The target is a bacterial tyrosine-type recombinase/integrase.

Target sequence: MFDNRKHLTSREVERLLEAIKGSRNAPRDFCLVLLMYRHGLRVSEACRLRLDQVDTKSRQLHVTRLKGGLSTTHPLRGDELRAIQKWLSVRGKLKPESKAFFVSEQKKPLHRSTVNLSRWKSFCPIASAK

Starting minibinder sequence: EEEEEEEEEEEEERYRLKAMALMQETMTNILTNFRKKLEAAGKKNAEEELAEMMELLFKLFDVPMDQ

Structure prediction before any mutation:
């Protein structure tokens, strides 16, 4: 079987989804990972996703690509619909004013100095080892 | 015309910052939770498992642009 190192395999996605269960913001993160994988979304595209682009009644996701890419409509599978419904229930309790589908706990944009990839490596001592 | 282009660049920067914030929150939540699960299970290779999970998250968020 050919192993494509640039893309997650289904087993790798299953590992990610299992690691999410029980975490802070699990319904959001589970939905985020699943949609990004199934629909080839970059995180920037997922961040721009609006509520009106996710149609649970007709089971469609309206995808808008960055840099003038064509807008497309993708079907949603049953497991995606369940993940979306779980997240929307939680999101509704937060009563966000934004029309963005995914909302973060931070209401203000982060300064560039507060996002530091080296902090992620230090979270795992083996990855940051000399 | 230049005002409209400048507003679009500012809007793009705001979305980039939002995407970074969402990415940071998601990666932190997953890695923190995964570490707890590994410790609860008594895994001796917890640090290796965490490094592998971090690589999966990097692949997810660093997927090549789909044109």
């Amino acid at each position: 079987m050919f192993d494509n190192r640039k893309h997650l395999t289904s087993r790798e996605v299953e590992r990610l989804l299992e690691a999410i269960k029980g975490s802070r913001n699990a319904p959001r993160d589970f939905c985020l990972v699943l949609l990004m994988y199934r629909h080839g979304l970059r995180v920037s595209e997922a961040c721009r996703l609006r509520l009106d682009q996710v149609d649970t009644k007709s089971r469609q996701l309206h995808v808008t690509r960055l840099k003038g890419g064509l807008s497309t409509t993708h079907p949603l599978r049953g497991d995606e619909l369940r993940a979306i419904q779980k997240w929307l229930s939680v999101r509704g309790k937060l009563k966000p004013e934004s029309k963005a589908f995914f909302v973060s706990e931070q209401k203000k944009p982060l300064h560039r100095s507060t996002v530091n990839l080296s902090r992620w490596k230090s979270f795992c001592p083996i990855a940051s080892a000399k | 015309e230049e005002e409209e282009e400048e507003e679009e660049e500012e809007e793009e920067e705001r979305y980039r910052l939002k995407a970074m914030a969402l990415m940071q929150e998601t990666m932190t939540n997953i890695l923190t939770n995964f570490r707890k699960k590994l410790e609860a299970a008594g895994k001796k290779n917890a640090e290796e498992e965490l490094a592998e999970m971090m690589e999966l998250l990097f692949k997810l968020f660093d997927v090549p642009m789909d044109q």

All structures and binding effects here are computed by a model, not measured.

## Mutant 1

Binder helix 2 takes Met53 to Trp and Lys59 to Trp, and computed binding goes down sharply. Trp53 keeps target Arg15 but loses Leu16 and Ala19. Trp59 lies along the target's Arg5 to Leu8 loop, giving up a salt bridge to Glu12. Either loss could matter. The starting design remains the parent.

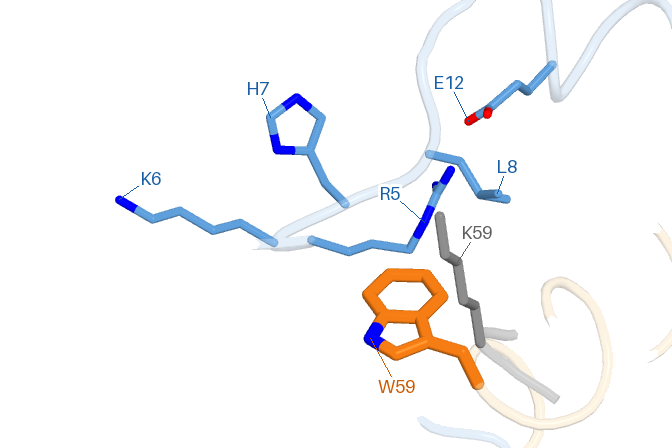
Lys59 to Trp, old side chain gray and new orange, with target Arg5, Lys6, His7, Leu8 and Glu12 in blue. Dashes in these pictures mark polar contacts in a single prediction; a bond that most other predictions lack is treated as absent in the text.

## Mutant 2

Met27 to Ile with Glu47 to Pro leaves predicted binding about level. On helix 1, Ile27 sits more firmly against target Trp120, while position 47 on helix 2 lets go of target Ile126. The effects may be small or may cancel, and neither mutation is kept.

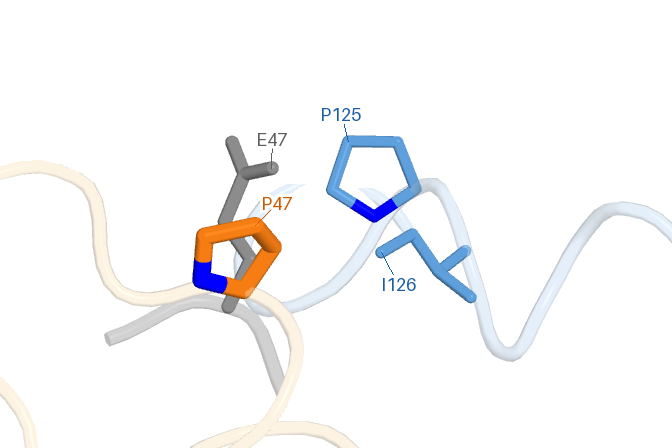
Glu47 to Pro, beside target Pro125 and Ile126.

## Mutant 3

Phe34 to Leu and Pro64 to Lys make little difference to computed binding, so the parent stays. The smaller Leu34 no longer reaches target Ala19, suggesting that this contact is dispensable. Position 64, in a binder loop, has no lasting contact with either side chain.

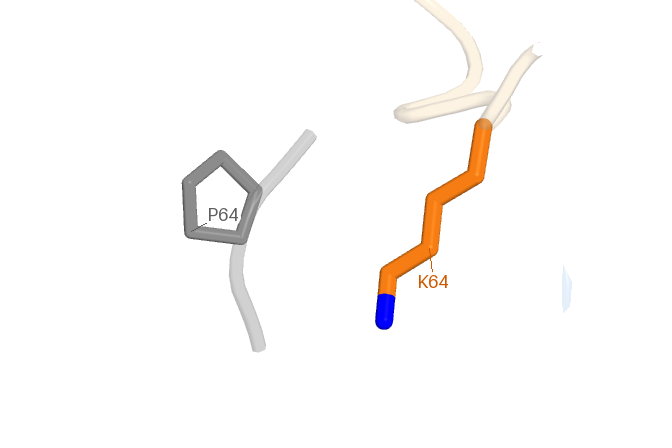
Pro64 to Lys, with the parent overlaid on the new pose and no target residue close enough to draw.

## Mutant 4

Pairing Met27 to Ile with Glu47 to Asp gives a comparable predicted binder, which is not retained. This time Ile27 makes no consistent contact, and the shorter Asp47 only grazes target Ile126. Neither original side chain appears essential.

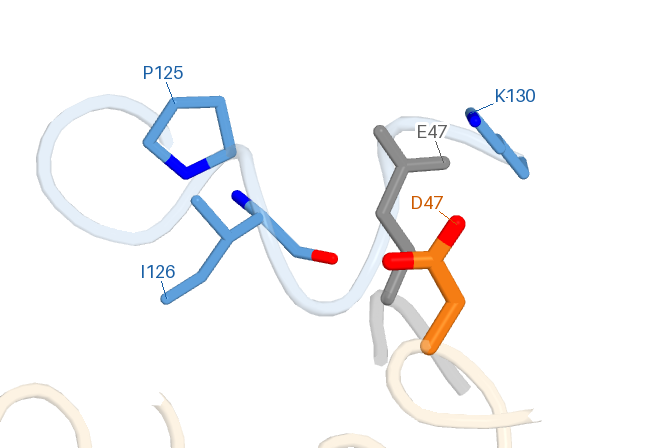
Glu47 to Asp, near target Pro125, Ile126 and Lys130.

## Mutant 5

Glu47 to Phe with Leu60 to Tyr is predicted to diminish binding greatly, and both are dropped. Phe47 just brushes target Ile126. Tyr60 keeps leucine's contacts with target Leu8, Val33 and Met36, adding Leu16 and backbone hydrogen bonds to Val33 and Tyr37. However, binder Met53 loses target Leu16 and Ala19, so the larger ring may be prying helix 2 away.

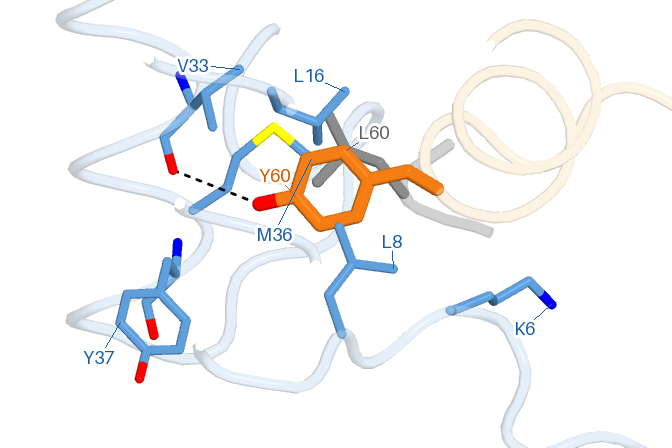
Leu60 to Tyr, among target Lys6, Leu8, Leu16, Val33, Met36 and Tyr37.

## Mutant 6

With Lys37 to Arg and Phe61 to Asp, computed binding goes down. Arg37 gains a salt bridge to target Glu18 but loses the hydrogen bond to Lys21's backbone. Asp61 leaves target Met36 and Val43 for Leu117 and a salt bridge with Lys121. The new charge pairs probably cannot replace the ring's hydrophobic packing, and the parent stands.

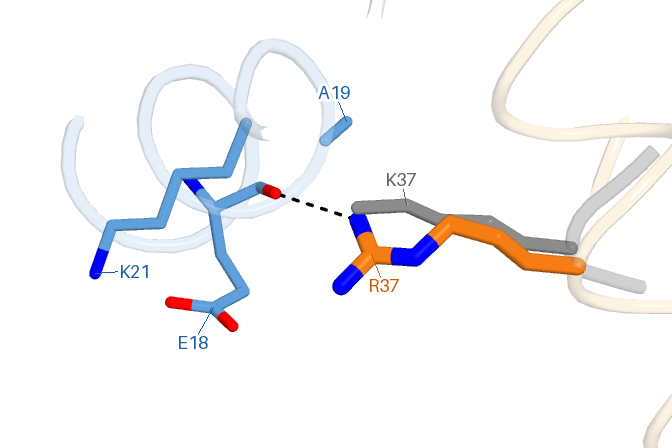
Lys37 to Arg, with target Glu18, Ala19 and Lys21.

## Mutant 7

Glu12 to Ala plus Phe61 to His makes a poorer predicted binder, which is set aside. Ala12 cannot form the salt bridge to target Arg48, and the more polar His61 holds target Val43 but not Met36. This fits a need for a large hydrophobe at 61, though the lost bridge may contribute.

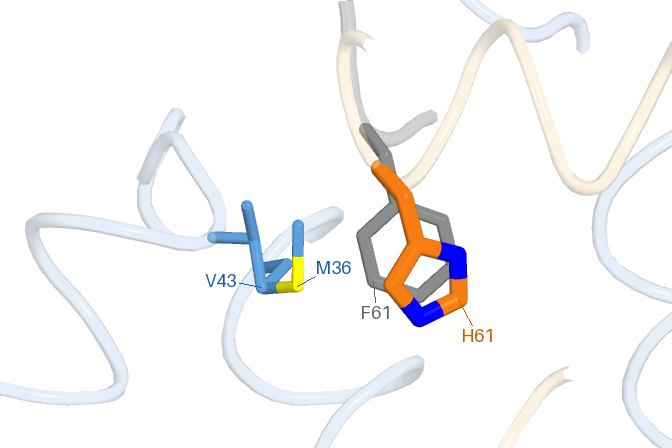
Phe61 to His, with target Met36 and Val43.

## Mutant 8

Leu22 to Gln and Leu31 to Ile, both on helix 1, send computed binding far down and are discarded. Gln22 trades target Arg28 and Leu32 for Ser104, while Ile31 keeps target Phe123 and adds Trp120. The binder shifts, breaking its salt bridges to target Arg28 and Arg48. A polar amide may be ill suited to the partly hydrophobic site at 22.

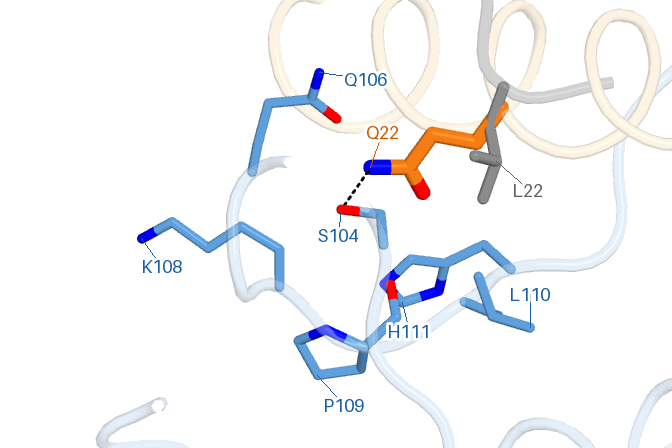
Leu22 to Gln, with the parent overlaid on the new pose, near target Ser104, Gln106 and Lys108 to His111.

## Mutant 9

Glu1 to Gln with Ile30 to Thr is predicted to boost binding. Residue 1 has no stable target contact before or after. On helix 1, Thr30 keeps target Ile20 and adds Ala19, and binder Glu25 now also rests against target Arg28. The smaller branched side chain may seat the helix better, although neither mutation is tested alone. This mutant becomes the parent.

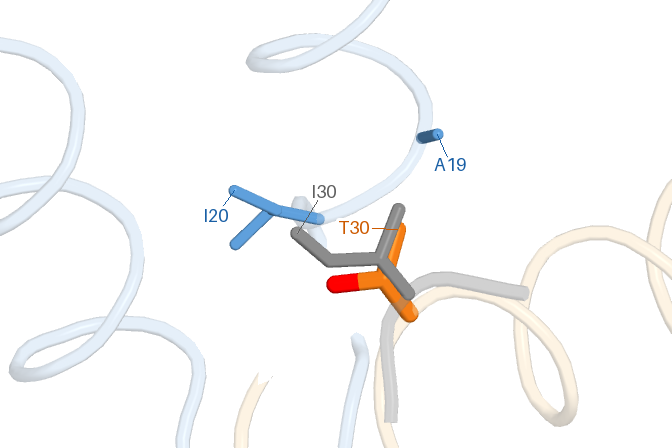
Ile30 to Thr, with target Ala19 and Ile20.

## Mutant 10

After Glu25 to Arg and Phe61 to Met, computed binding goes down, so neither is adopted. Arg25 loses the salt bridge to target Arg28 and backbone hydrogen bonds to Glu105 and Gln106. Met61 retains target Val43 but not Leu32 or Met36. Charge reversal and thinner packing are both plausible causes.

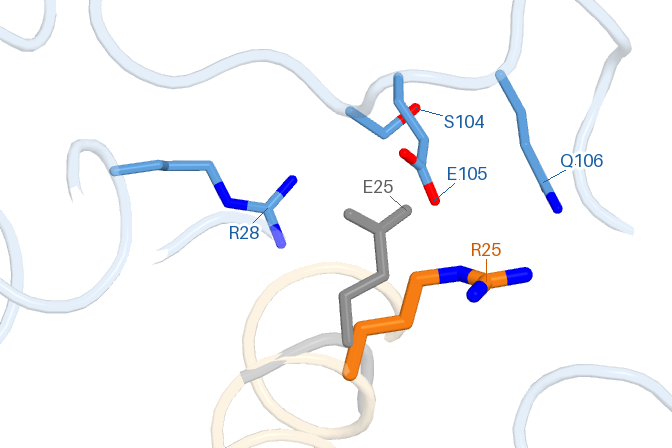
Glu25 to Arg, with target Arg28, Ser104, Glu105 and Gln106.

## Mutant 11

Thr26 to Lys with Ala51 to Tyr yields a far poorer predicted binder, and the parent is kept. In the parent, Thr26 hydrogen-bonds to target Asp29 and Ala51 touches target Ala127. The mutant cannot be placed reliably, so its contacts are unknown. One or both larger side chains may simply lack room.

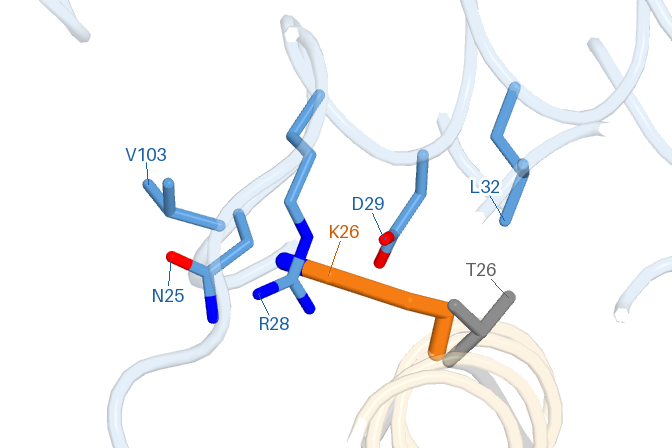
Thr26 to Lys, overlaid on the parent's pose, with target Asn25, Arg28, Asp29, Leu32 and Val103.

## Mutant 12

Met27 to Thr and Phe34 to Tyr leave computed binding essentially unchanged and are not carried on. Thr27 still meets target Trp120 and Tyr34 still meets target Ala19, so both helix 1 positions seem to tolerate a hydroxyl.

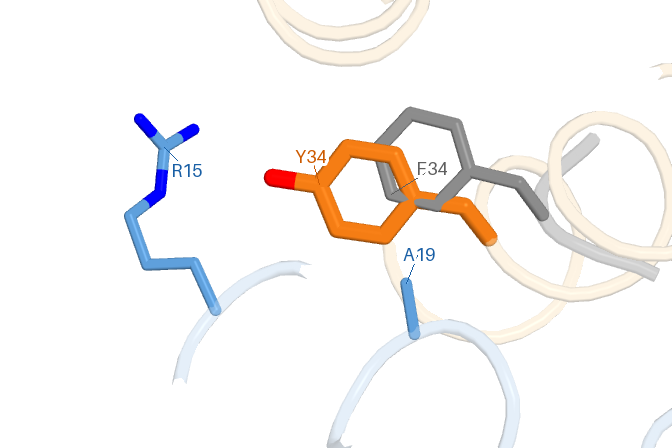
Phe34 to Tyr, near target Arg15 and Ala19.

## Mutant 13

With Glu25 to Asp and Glu52 to Ile, predicted binding holds steady, and the parent stays. Asp25 keeps the salt bridge to target Arg28 while releasing the Ser104 to Gln106 loop. Ile52 forfeits a salt bridge to target Arg15. Set beside the Arg25 mutant, this suggests that charge matters more than reach at 25.

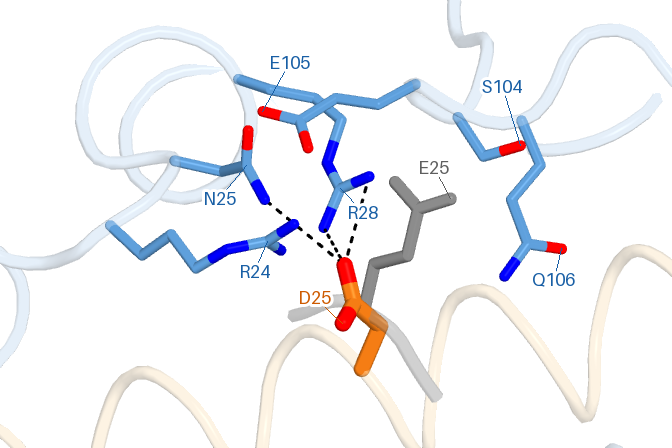
Glu25 to Asp, with target Arg24, Asn25, Arg28 and Ser104 to Gln106.

## Mutant 14

Asn29 to Tyr plus Leu56 to Val is predicted to bind much like the parent and does not replace it. Tyr29 stays on target Arg24 and adds a hydrogen bond to Glu105. Val56 keeps target Glu12 and Leu16 but loses Arg15, which binder Glu49 now pairs with, perhaps compensating.

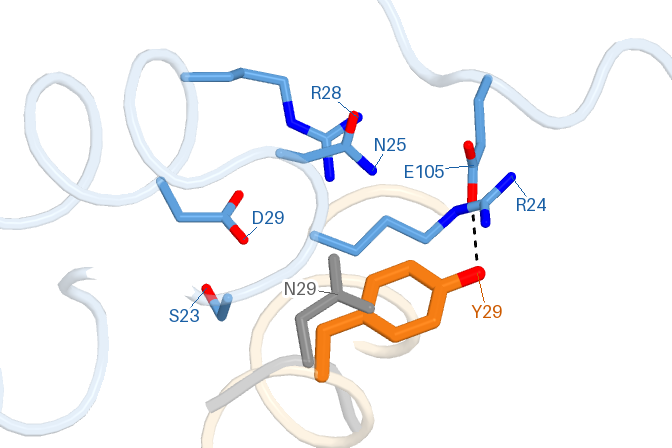
Asn29 to Tyr, with target Ser23 to Asn25, Arg28, Asp29 and Glu105.

## Mutant 15

Helix 1 takes Leu22 to Val and Gln24 to Leu, and computed binding goes up. Val22 exchanges target Arg28, Leu32 and Phe102 for Cys47 and Ser104. Where Gln24 touches only target Trp120, Leu24 also covers Asn116 and Leu117. Broader nonpolar packing at 24 could explain the gain, as could a compact residue at 22 that, unlike glutamine, stays hydrophobic. Both mutations pass into the parent.

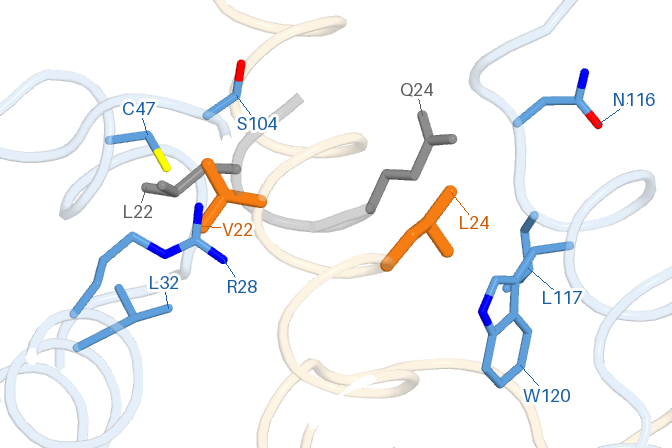
Leu22 to Val and Gln24 to Leu, with target Arg28, Leu32, Cys47, Ser104, Asn116, Leu117 and Trp120.

## Mutant 16

Leu17 to Arg with Thr26 to Val is predicted to diminish binding, and neither is kept. Arg17 abandons leucine's contacts with target Leu110, His111 and Arg112. Val26 still touches target Asp29 but has no hydroxyl to bond with it, and binder Asn29 loses its hydrogen bonds to target Asp29 and Glu105. Either the lost packing or the broken polar network could be responsible.

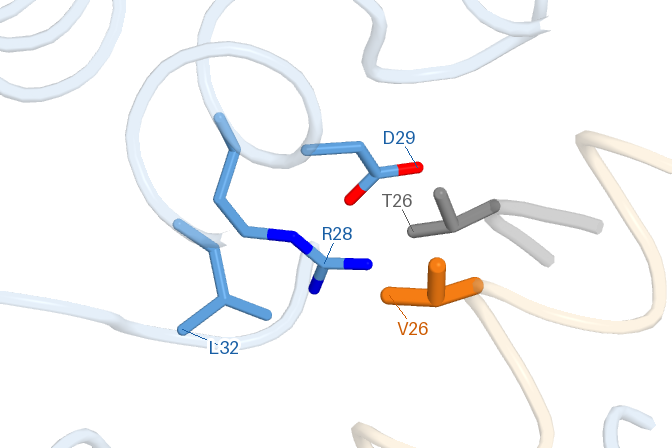
Thr26 to Val, with target Arg28, Asp29 and Leu32.

## What the predictions favor

The best design is mutant 15, a far better predicted binder than the start, with a confidently modelled interface. It carries Glu1 to Gln, Leu22 to Val, Gln24 to Leu and Ile30 to Thr.

Final sequence: QEEEEEEEEEEEERYRLKAMAVMLETMTNTLTNFRKKLEAAGKKNAEEELAEMMELLFKLFDVPMDQ

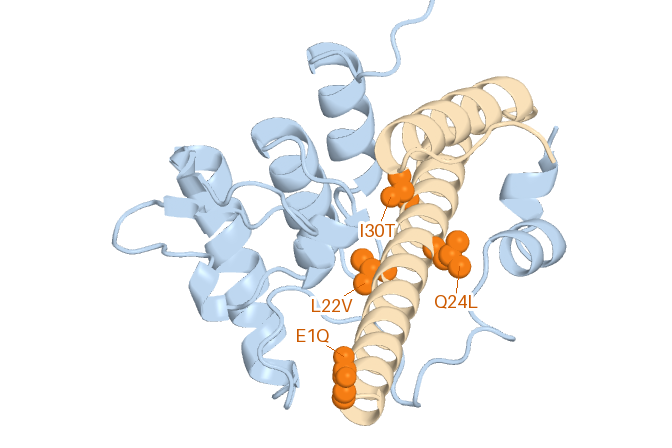
The final complex, target pale blue and binder pale orange, with side chains that differ from the start as orange spheres.

Because the mutations come in pairs, preferences at single positions are inferences. On binder helix 1, the predictions favor hydrophobic side chains at 17, 22 and 24, facing target Leu110, Cys47 and Trp120 respectively. They also favor an acid at 25 for target Arg28, a small hydrogen-bond donor at 26 for target Asp29, and a compact residue such as threonine at 30.

On helix 2, they favor Met53, Leu60 and Phe61 against the hydrophobic surface formed by target Leu8, Leu16, Leu32, Val33, Met36 and Val43, with binder Lys59 bridging to target Glu12. Binder positions 27, 29, 34, 52, 56 and 64 tolerate the replacements tried, and 47 accepts proline or aspartate.

The changes to avoid, by these predictions, are extra bulk at 26, 51, 53, 59 or 60, polar residues at 17 or 22, positive charge at 25, and smaller or more polar side chains at 61. New hydrogen bonds and salt bridges do not appear to make up for displaced hydrophobic packing.